The starting design was a 125-residue nanobody directed at a DUF2384 domain-containing protein from Acetobacteraceae.

Target: MLTGEVFAHRLGLTVSALHDLEQAHAVLVLPGSAPREARYPVWQIDATGQPLPVLSTLFDALGDSGWTIYRFLMQSHPELAGQTALEALRDGRASLVVRLAHSIAEGTFA

Starting nanobody: QVQLQESGGGLVQAGGSLRLSCAASGGKYKIRAMGWFRQAPGKEREFVAASILSDGSTYYADSVRGRFTISRDNAKNTVYLEMNSLKPEDTAVYYCAASLINLESSLSERWFRFWGQGTQVTVSS

Predicted structure:
């Protein structure tokens, strides 16, 4: 977990550009009780040096809460053969992860 | 997601002019920058021009400065590239691209998240 300043530097961005990404749901931020307590999981940076491309789609399906997205990504899912959603994304199964997110949002079980 | 629709490419004689258009549609997030890249056969894709949509700032590659002009219509999420004094070296596929961030510090294509399919510009001698 990194602070906003450190995370922006890791990406080669200004803090202002990082906030642009946050407003577009293109980066995962975990809010704290104060603004400086917000934290950025480092594991969301993929092999290309960018936040997971799927994040905006997950926010669309599951709502605007970063903690909801965090829990979804870190949980194991039977629909993913017991993988976490993060593990499945790293295995190239983004379409399956997105379908699972929509299924959860609709309350539908496949 | 955001879709980019390019138009205006074609064949033109050296010294001629073309105007490219690119409209952004779909997507629920604010596009903060739009621009143009180009790729000639056997070469890497290179930056051409960009506009920051919030303040109208413009940026150009040195190879096109003074000949190309980028402009925008914020109401339509559309950018235009006026290409004048075209040279055979300008022959390439031109790609429209859009970013979710203000790019003042970096015009790297890595921060352009959305891309058009490209339009061919051919400049004959």
């Amino acid at each position: 977990m990194l602070t906003g300043e450190v995370f922006a530097h890791r990406l080669g961005l200004t803090v202002s550009a990082l906030h642009d990404l946050e407003q577009a749901h293109a980066v995962l931020v975990l809010p704290g009780s104060a603004p400086r307590e917000a934290r950025y999981p480092v594991w969301q940076i993929d092999a290309t040096g960018q936040p997971l491309p799927v994040l905006s789609t997950l926010f669309d399906a599951l709502g605007d809460s970063g903690w909801t997205i965090y829990r979804f990504l870190m949980q194991s899912h039977p629909e993913l053969a017991g993988q976490t959603a993060l593990e499945a994304l790293r295995d190239g199964r983004a379409s399956l992860v997105v379908r699972l997110a929509h299924s959860i949002a609709e309350g539908t079980f496949a | 997601q955001v879709q980019l629709q390019e138009s205006g490419g074609g064949l033109v004689q050296a010294g001629g002019s073309l105007r490219l258009s690119c409209a952004a549609s779909g997507g629920k997030y604010k596009i903060r920058a739009m621009g143009w890249f180009r790729q000639a056969p056997g070469k890497e894709r290179e930056f051409v021009a960009a506009s920051i949509l919030s303040d109208g700032s413009t940026y150009y590659a040195d190879s096109v400065r003074g000949r190309f002009t980028i402009s925008r219509d914020n109401a339509k999420n559309t950018v235009y590239l006026e290409m004048n004094s075209l040279k055979p070296e300008d022959t390439a596929v031109y790609y429209c691209a859009a970013s979710l961030i203000n790019l003042e510090s970096s015009l790297s294509e890595r921060w352009f998240r959305f891309w058009g399919q490209g339009t061919q510009v051919t400049v004959s001698s």

Residues are numbered sequentially along each chain, not by an antibody scheme. All structures and effects on binding described here were computed, not measured.

The nanobody sat mainly on its CDR3 loop. Its Ile101 and Trp111 covered a hydrophobic patch around the target's Leu11, Leu13 and Leu21, while Arg110 and Arg113 hydrogen-bonded to the target's backbone. From CDR1, Tyr29 lay against the target's Ala24, His25 and Ser56, and Lys28 and Arg32 formed salt bridges with its Asp60 and Asp20, respectively. Each variant was built on, and compared with, the best design so far, called the incumbent.

## Variant 1: position 29

Arginine went in place of the binder's Tyr29, which had hydrogen-bonded to the target's His25 and Asp60. Predicted binding was stronger, and this variant became the incumbent. Arg29 lay along the target's Ala24 and Ser56, hydrogen-bonded to the backbone of both, and took over the Asp60 salt bridge from Lys28. A long side chain offering both charge and hydrogen-bond donors probably suited this spot.

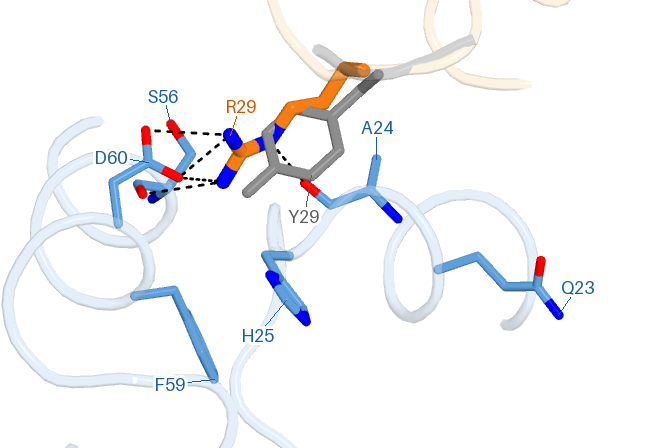
Arginine (orange) in place of Tyr29 (gray), with target residues including Ala24, His25, Ser56 and Asp60 in blue. The close-ups each come from a single predicted structure, whose polar contacts are dashed; the text goes by what most predictions agree on, which may be fewer bonds.

## Variant 2: position 102

Threonine was put in place of Asn102, which had bonded to the target's Asp20 only through its backbone. Computed binding went up, and the change was kept. Thr102 preserved that bond and added one from its side chain, suggesting that its hydroxyl was well placed for the carboxylate.

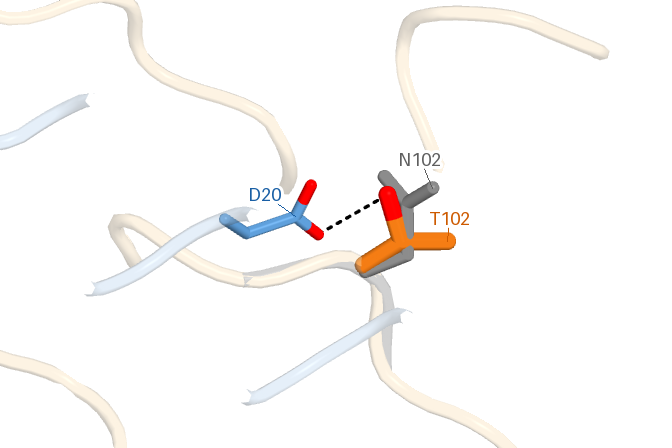
Threonine in place of Asn102, with the target's Asp20.

## Variant 3: position 102

Aspartate came in place of Thr102, the hydrogen-bond partner of the target's Asp20. The modelled interaction got weaker. The backbone bond survived, but a negative charge now sat near Asp20 where the hydroxyl had been, so repulsion probably compounded the lost side-chain bond.

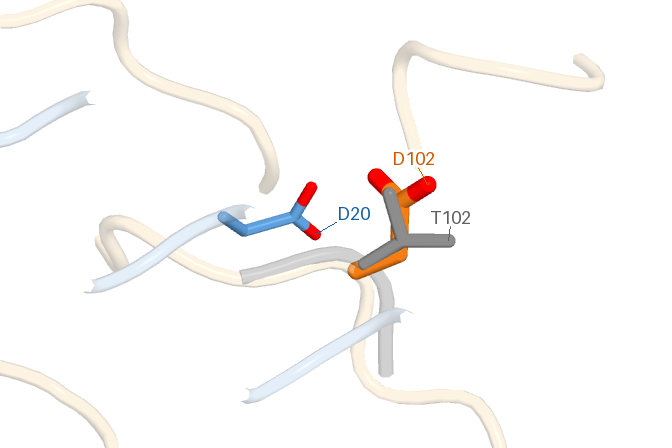
Aspartate in place of Thr102, with the target's Asp20.

## Variant 4: position 29

This variant had lysine in place of Arg29, which linked the target's Ala24, Ser56 and Asp60. Predicted binding was weaker. Lys29 only rested against Ala24, without the hydrogen bonds or salt bridge. Charge alone was apparently insufficient: arginine's broad guanidinium group can serve several acceptors at once.

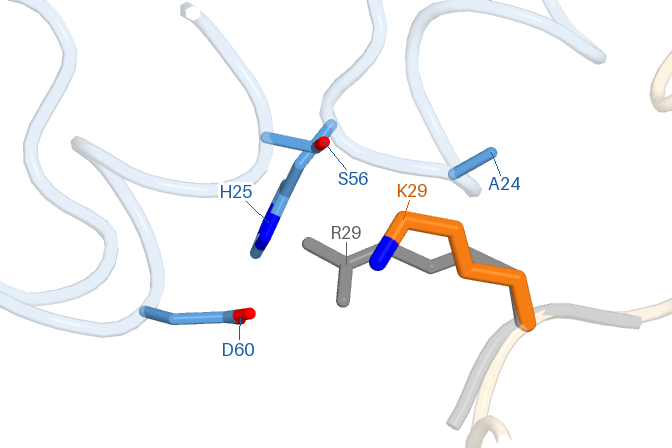
Lysine in place of Arg29, with the target's Ala24, His25, Ser56 and Asp60.

## Variant 5: positions 101 and 113

Alanine went in place of Ile101, and isoleucine in place of Arg113. Ile101 had touched the target's Ala17, Asp20 and Leu21; Arg113 had hydrogen-bonded to its Ser56 and Pro53 backbone. Computed binding went down. Ala101 still met Ala17 and Leu21, Ile113 made no lasting contact, and the binder's Arg29 lost its salt bridge. Either reduced packing or missing hydrogen bonds could have been responsible.

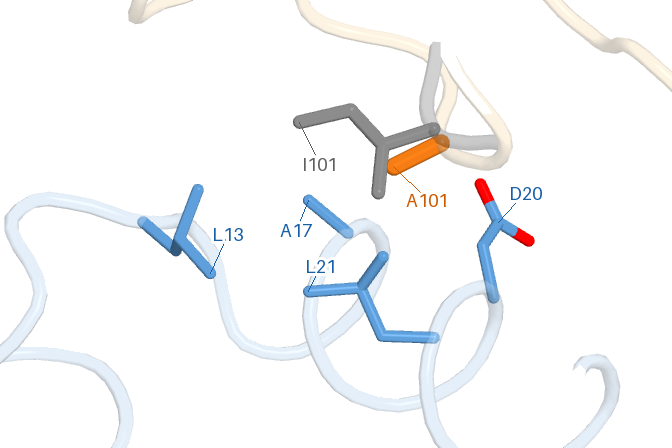
Alanine in place of Ile101, with the target's Leu13, Ala17, Asp20 and Leu21.

## Variant 6: position 113

Lysine was tried in place of Arg113, the donor to the target's Pro53 and Ser56. The modelled interaction got weaker. Lys113 only grazed those residues, which suggests that arginine's reach and geometry mattered beyond its charge.

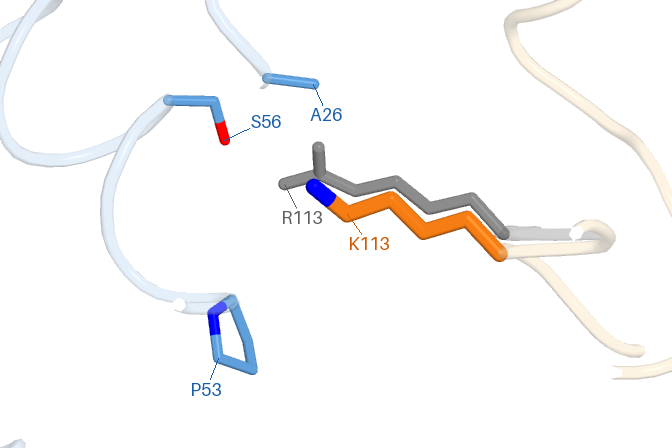
Lysine in place of Arg113, with the target's Ala26, Pro53 and Ser56.

## Variant 7: position 113

Leucine went in place of the same Arg113, still bonded to the target's Pro53 and Ser56 in the incumbent. Predicted binding was far weaker, and the complex could not be placed reliably. Leucine's side chain cannot donate hydrogen bonds, a plausible cause, though there were no dependable contacts to inspect.

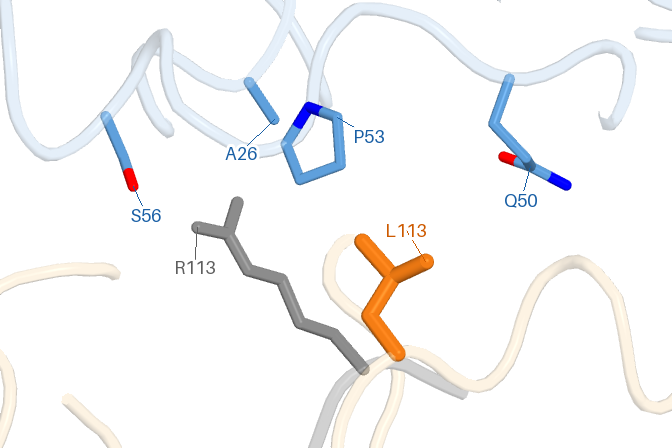
Leucine in place of Arg113, with the target's Ala26, Gln50, Pro53 and Ser56.

## Variant 8: positions 31 and 52

Leucine went in place of Ile31 in CDR1, and asparagine in place of Ile52 in CDR2. Neither original residue had consistently touched the target. Computed binding went up, and both changes were carried forward. The new residues also stayed out of the interface, so contacts do not explain the gain; an effect on loop shape is possible.

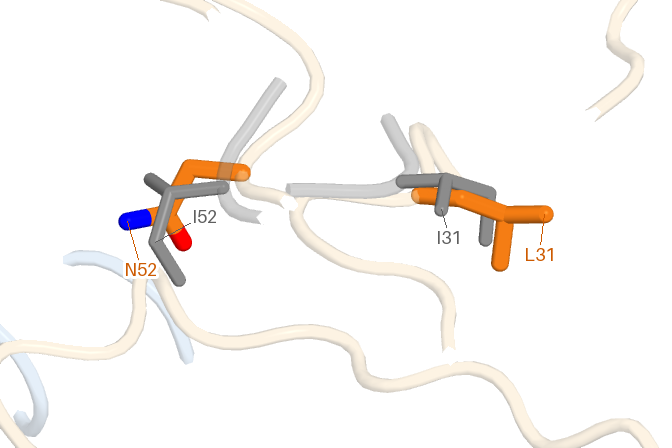
Leucine in place of Ile31 and asparagine in place of Ile52, with no target residue near enough to draw.

## Variant 9: position 101

Leucine was put in place of Ile101, which rested against the target's Ala17, Asp20 and Leu21. The modelled interaction got much weaker. Leu101 met Leu13, Ala17 and Leu21, an apparently reasonable set that hardly explains such a drop. Isoleucine branches closer to the backbone, and that shape may have fitted the patch or supported the loop better.

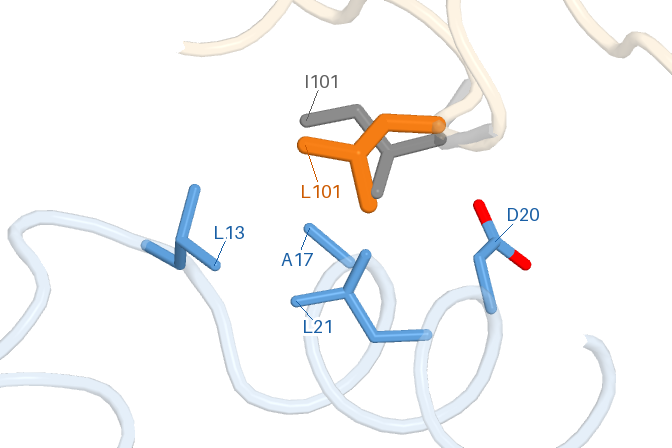
Leucine in place of Ile101, with the target's Leu13, Ala17, Asp20 and Leu21.

## Variant 10: positions 29, 102 and 110

Tyrosine went in place of Arg29, serine in place of Thr102, and lysine in place of Arg110. The old residues had engaged, respectively, the target's Ala24, Ser56 and Asp60; its Asp20; and its Gln50. Predicted binding was weaker. Tyr29 bonded to His25 and Asp60, the salt bridge returned to the binder's Lys28, and Ser102 and Lys110 made only backbone bonds. Undoing the earlier gains at 29 and 102 was a likely cause, though no change was isolated.

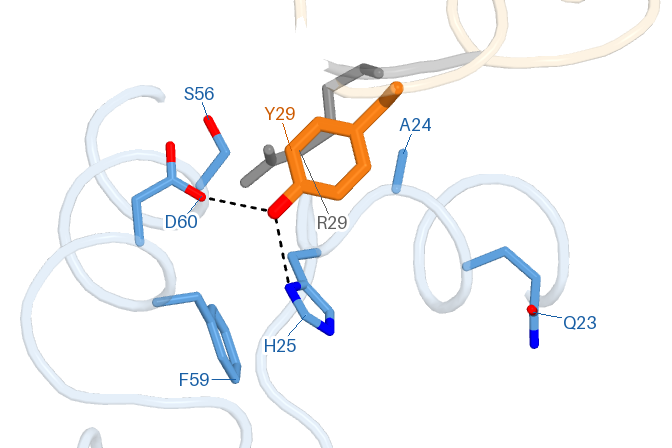
Tyrosine in place of Arg29, with target residues including Ala24, His25, Ser56 and Asp60.

## Variant 11: position 28

Alanine came in place of Lys28, which by now only brushed the target's Asp60. Computed binding went down. Ala28 did not engage the target, and neighbouring Arg29 lost its hold on Ala24 and its bond to the Ser56 backbone. Lys28 may therefore have helped position Arg29.

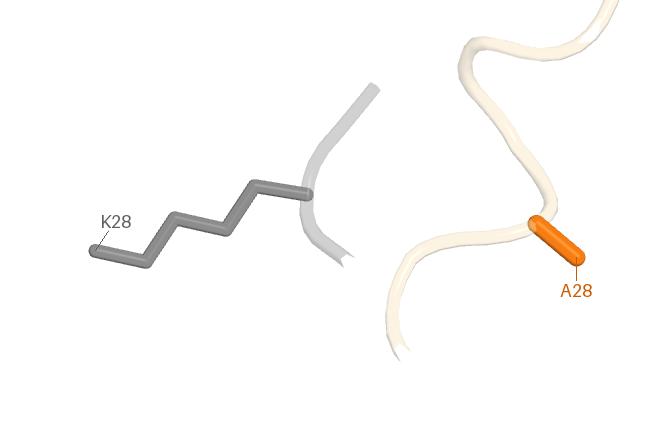
Alanine in place of Lys28, with the old binder laid onto the new pose and no target residue near enough to draw.

## Variant 12: positions 28, 29 and 102

This variant had arginine in place of Lys28, asparagine in place of Arg29, and tryptophan in place of Thr102. Lys28 had skimmed the target's Asp60, Arg29 had held Ala24, Ser56 and Asp60, and Thr102 had bonded to Asp20. Predicted binding was much weaker. Arg28 paired with Asp60, but Asn29 touched only Ala24, Trp102 made no stable contact, and other CDR3 contacts shifted. The new salt bridge apparently could not offset these combined losses.

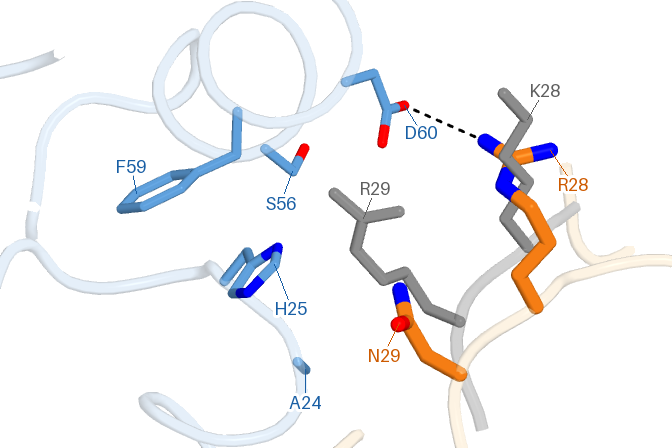
Asparagine in place of Arg29 and arginine in place of Lys28, with target residues including Ala24, Ser56 and Asp60.

## Variant 13: positions 32, 101 and 111

Tryptophan went in place of Arg32, phenylalanine in place of Ile101, and glutamine in place of Trp111. Arg32 had engaged the target's Asp20 and Gln23, Ile101 its Ala17, Asp20 and Leu21, and Trp111 its Leu11, Leu13, Leu21, Gln50 and Pro51. Computed binding fell sharply, leaving no trustworthy arrangement of the complex. Removing a salt bridge while remaking the hydrophobic centre was probably too disruptive, but the blame cannot be divided.

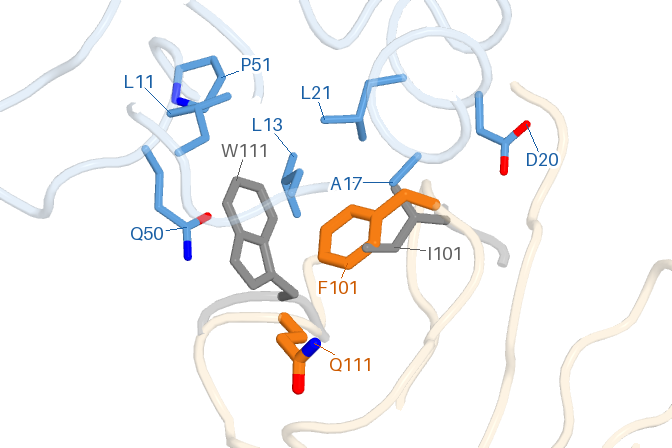
Phenylalanine in place of Ile101 and glutamine in place of Trp111, with target residues including Leu11, Leu13, Leu21 and Pro51.

## Variant 14: positions 106, 108 and 110

Isoleucine went in place of Ser106, lysine in place of Ser108, and lysine in place of Arg110. Neither serine had held the target, while Arg110's backbone had bonded to its Gln50. The modelled interaction got stronger, and all three changes entered the incumbent. Ile106 and Lys108 made no lasting contact. Lys110 kept the backbone bond, lay against Gln50 and hydrogen-bonded to the target's Thr48 backbone. Those additions may have helped, but Lys110 had not made them in variant 10, so its neighbours may have mattered too.

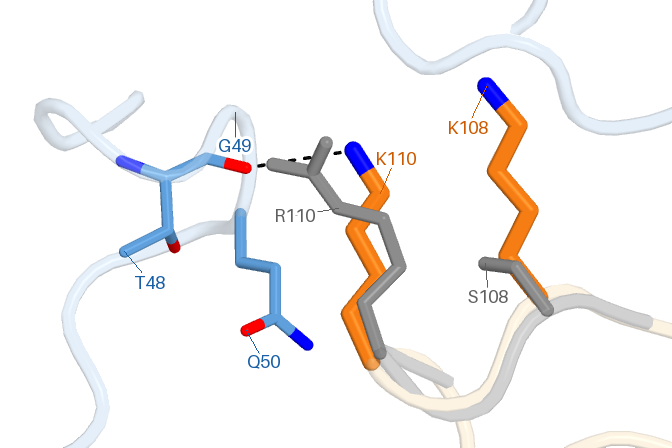
Lysine in place of both Arg110 and Ser108, with the target's Thr48, Gly49 and Gln50.

## Variant 15: position 113

On this new incumbent, lysine was again put in place of Arg113, which still bonded to the target's Pro53 and Ser56. Predicted binding was weaker. Lys113 made only glancing contact with the target's Gln50, again suggesting that lysine could not reproduce arginine's hydrogen bonds.

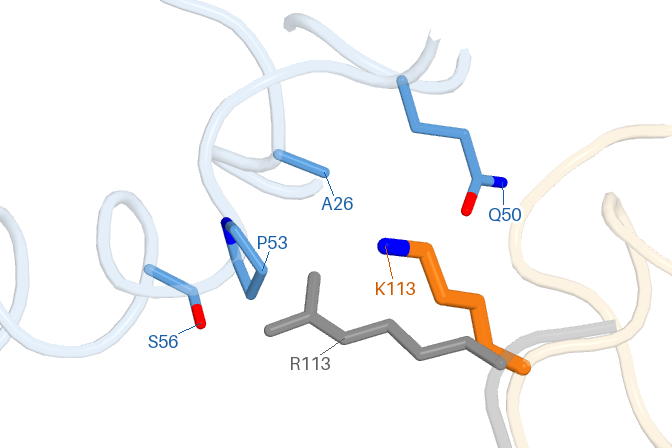
Lysine in place of Arg113, with the target's Ala26, Gln50, Pro53 and Ser56.

## Variant 16: positions 102 and 107

Isoleucine went in place of both Thr102, bonded to the target's Asp20, and Leu107, which lightly touched its Leu13. Computed binding dropped steeply. Ile102 kept the backbone bond and leaned on the target's Ala17, while Ile107 lost contact. Isoleucine branches like threonine but lacks the hydroxyl, a likely cost beside Asp20, although the change at 107 may have contributed.

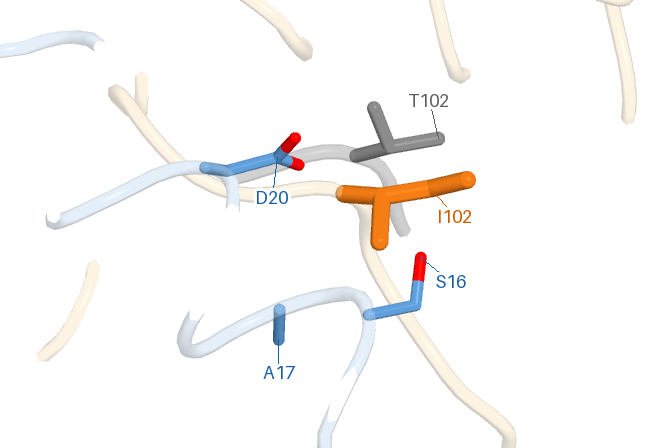
Isoleucine in place of Thr102, with the target's Ser16, Ala17 and Asp20.

## Variant 17: position 113

Leucine was retried in place of Arg113, partner of the target's Pro53 and Ser56. The modelled interaction got far weaker. Leu113 scarcely reached the target's Gln50 and made neither hydrogen bond, consistent with this position needing a long polar side chain.

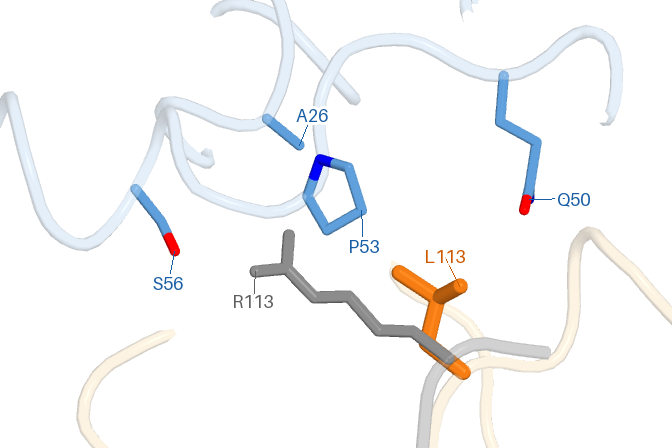
Leucine in place of Arg113, with the target's Ala26, Gln50, Pro53 and Ser56.

## Variant 18: positions 29 and 104

Tyrosine went in place of Arg29, and glycine in place of Glu104. Arg29 had held the target's Ala24, Ser56 and Asp60; Glu104 had lain against its Thr14 and hydrogen-bonded to it. Predicted binding was far weaker, and the binder's placement was uncertain. Tyrosine had already fared worse than arginine here, and glycine may have added to the cost by removing the Thr14 contact and loosening CDR3.

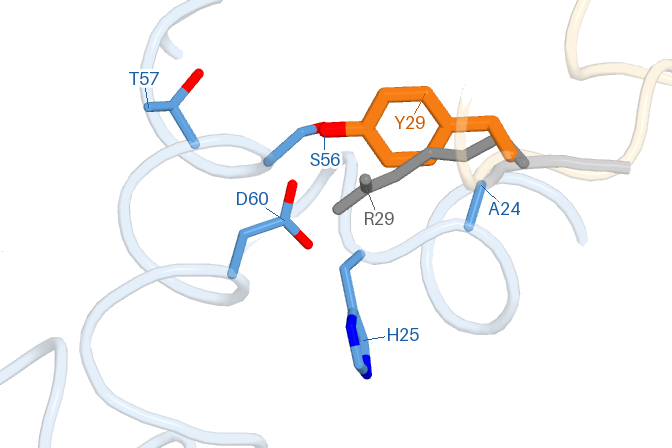
Tyrosine in place of Arg29, laid onto the earlier design's pose, with target residues including Ala24, His25, Ser56 and Asp60.

## Variant 19: position 32

Isoleucine came in place of Arg32, which lay against the target's Asp20 and formed a salt bridge with it. Computed binding went down sharply. Ile32 hardly reached Asp20, and the loss of the charge pair was the likely reason.

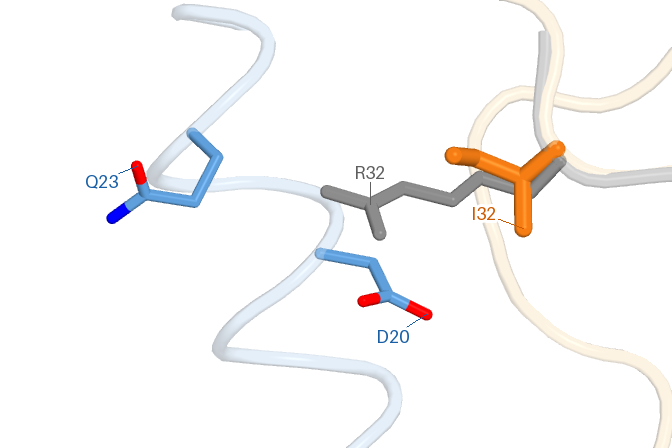
Isoleucine in place of Arg32, with the target's Asp20 and Gln23.

## The final design

Variant 14 was the best overall, carrying Arg29, Leu31, Asn52, Thr102, Ile106, Lys108 and Lys110 as its changes from the start. Its predicted binding was far stronger than the starting design's, and its interface was modelled with moderate confidence.

Final nanobody: QVQLQESGGGLVQAGGSLRLSCAASGGKRKLRAMGWFRQAPGKEREFVAASNLSDGSTYYADSVRGRFTISRDNAKNTVYLEMNSLKPEDTAVYYCAASLITLESILKEKWFRFWGQGTQVTVSS

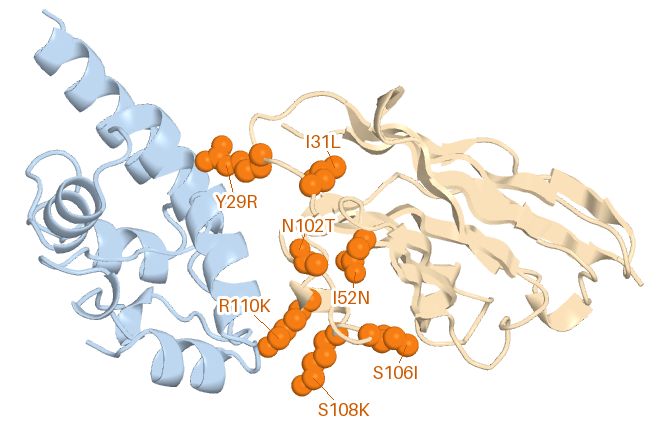
The final complex, with the target pale blue, the binder pale orange and side chains that differ from the start as orange spheres.

## What this target wants

The predictions favored a hydrophobic centre flanked by precisely placed hydrogen-bond donors. At the centre, the binder's Ile101 and Trp111 covered the target's leucine patch. Shape seemed critical at 101, while the case for a large aromatic at 111 rested mainly on its contacts.

Around that centre, they favored arginine at binder position 29 for the target's Ala24, Ser56 and Asp60, at 32 for Asp20, and at 113 for Pro53 and Ser56. Threonine at 102 gave Asp20 a hydroxyl partner, and lysine at 28 seemed to support Arg29. Glu104 and Lys110 added contacts with the target's Thr14, Thr48 and Gln50, though neither was tested alone.

The predictions disfavored a negative charge beside the target's Asp20, hydrophobic replacements at binder positions 32 and 113, and even conservative-looking changes: lysine for arginine at 29 or 113, and leucine for isoleucine at 101.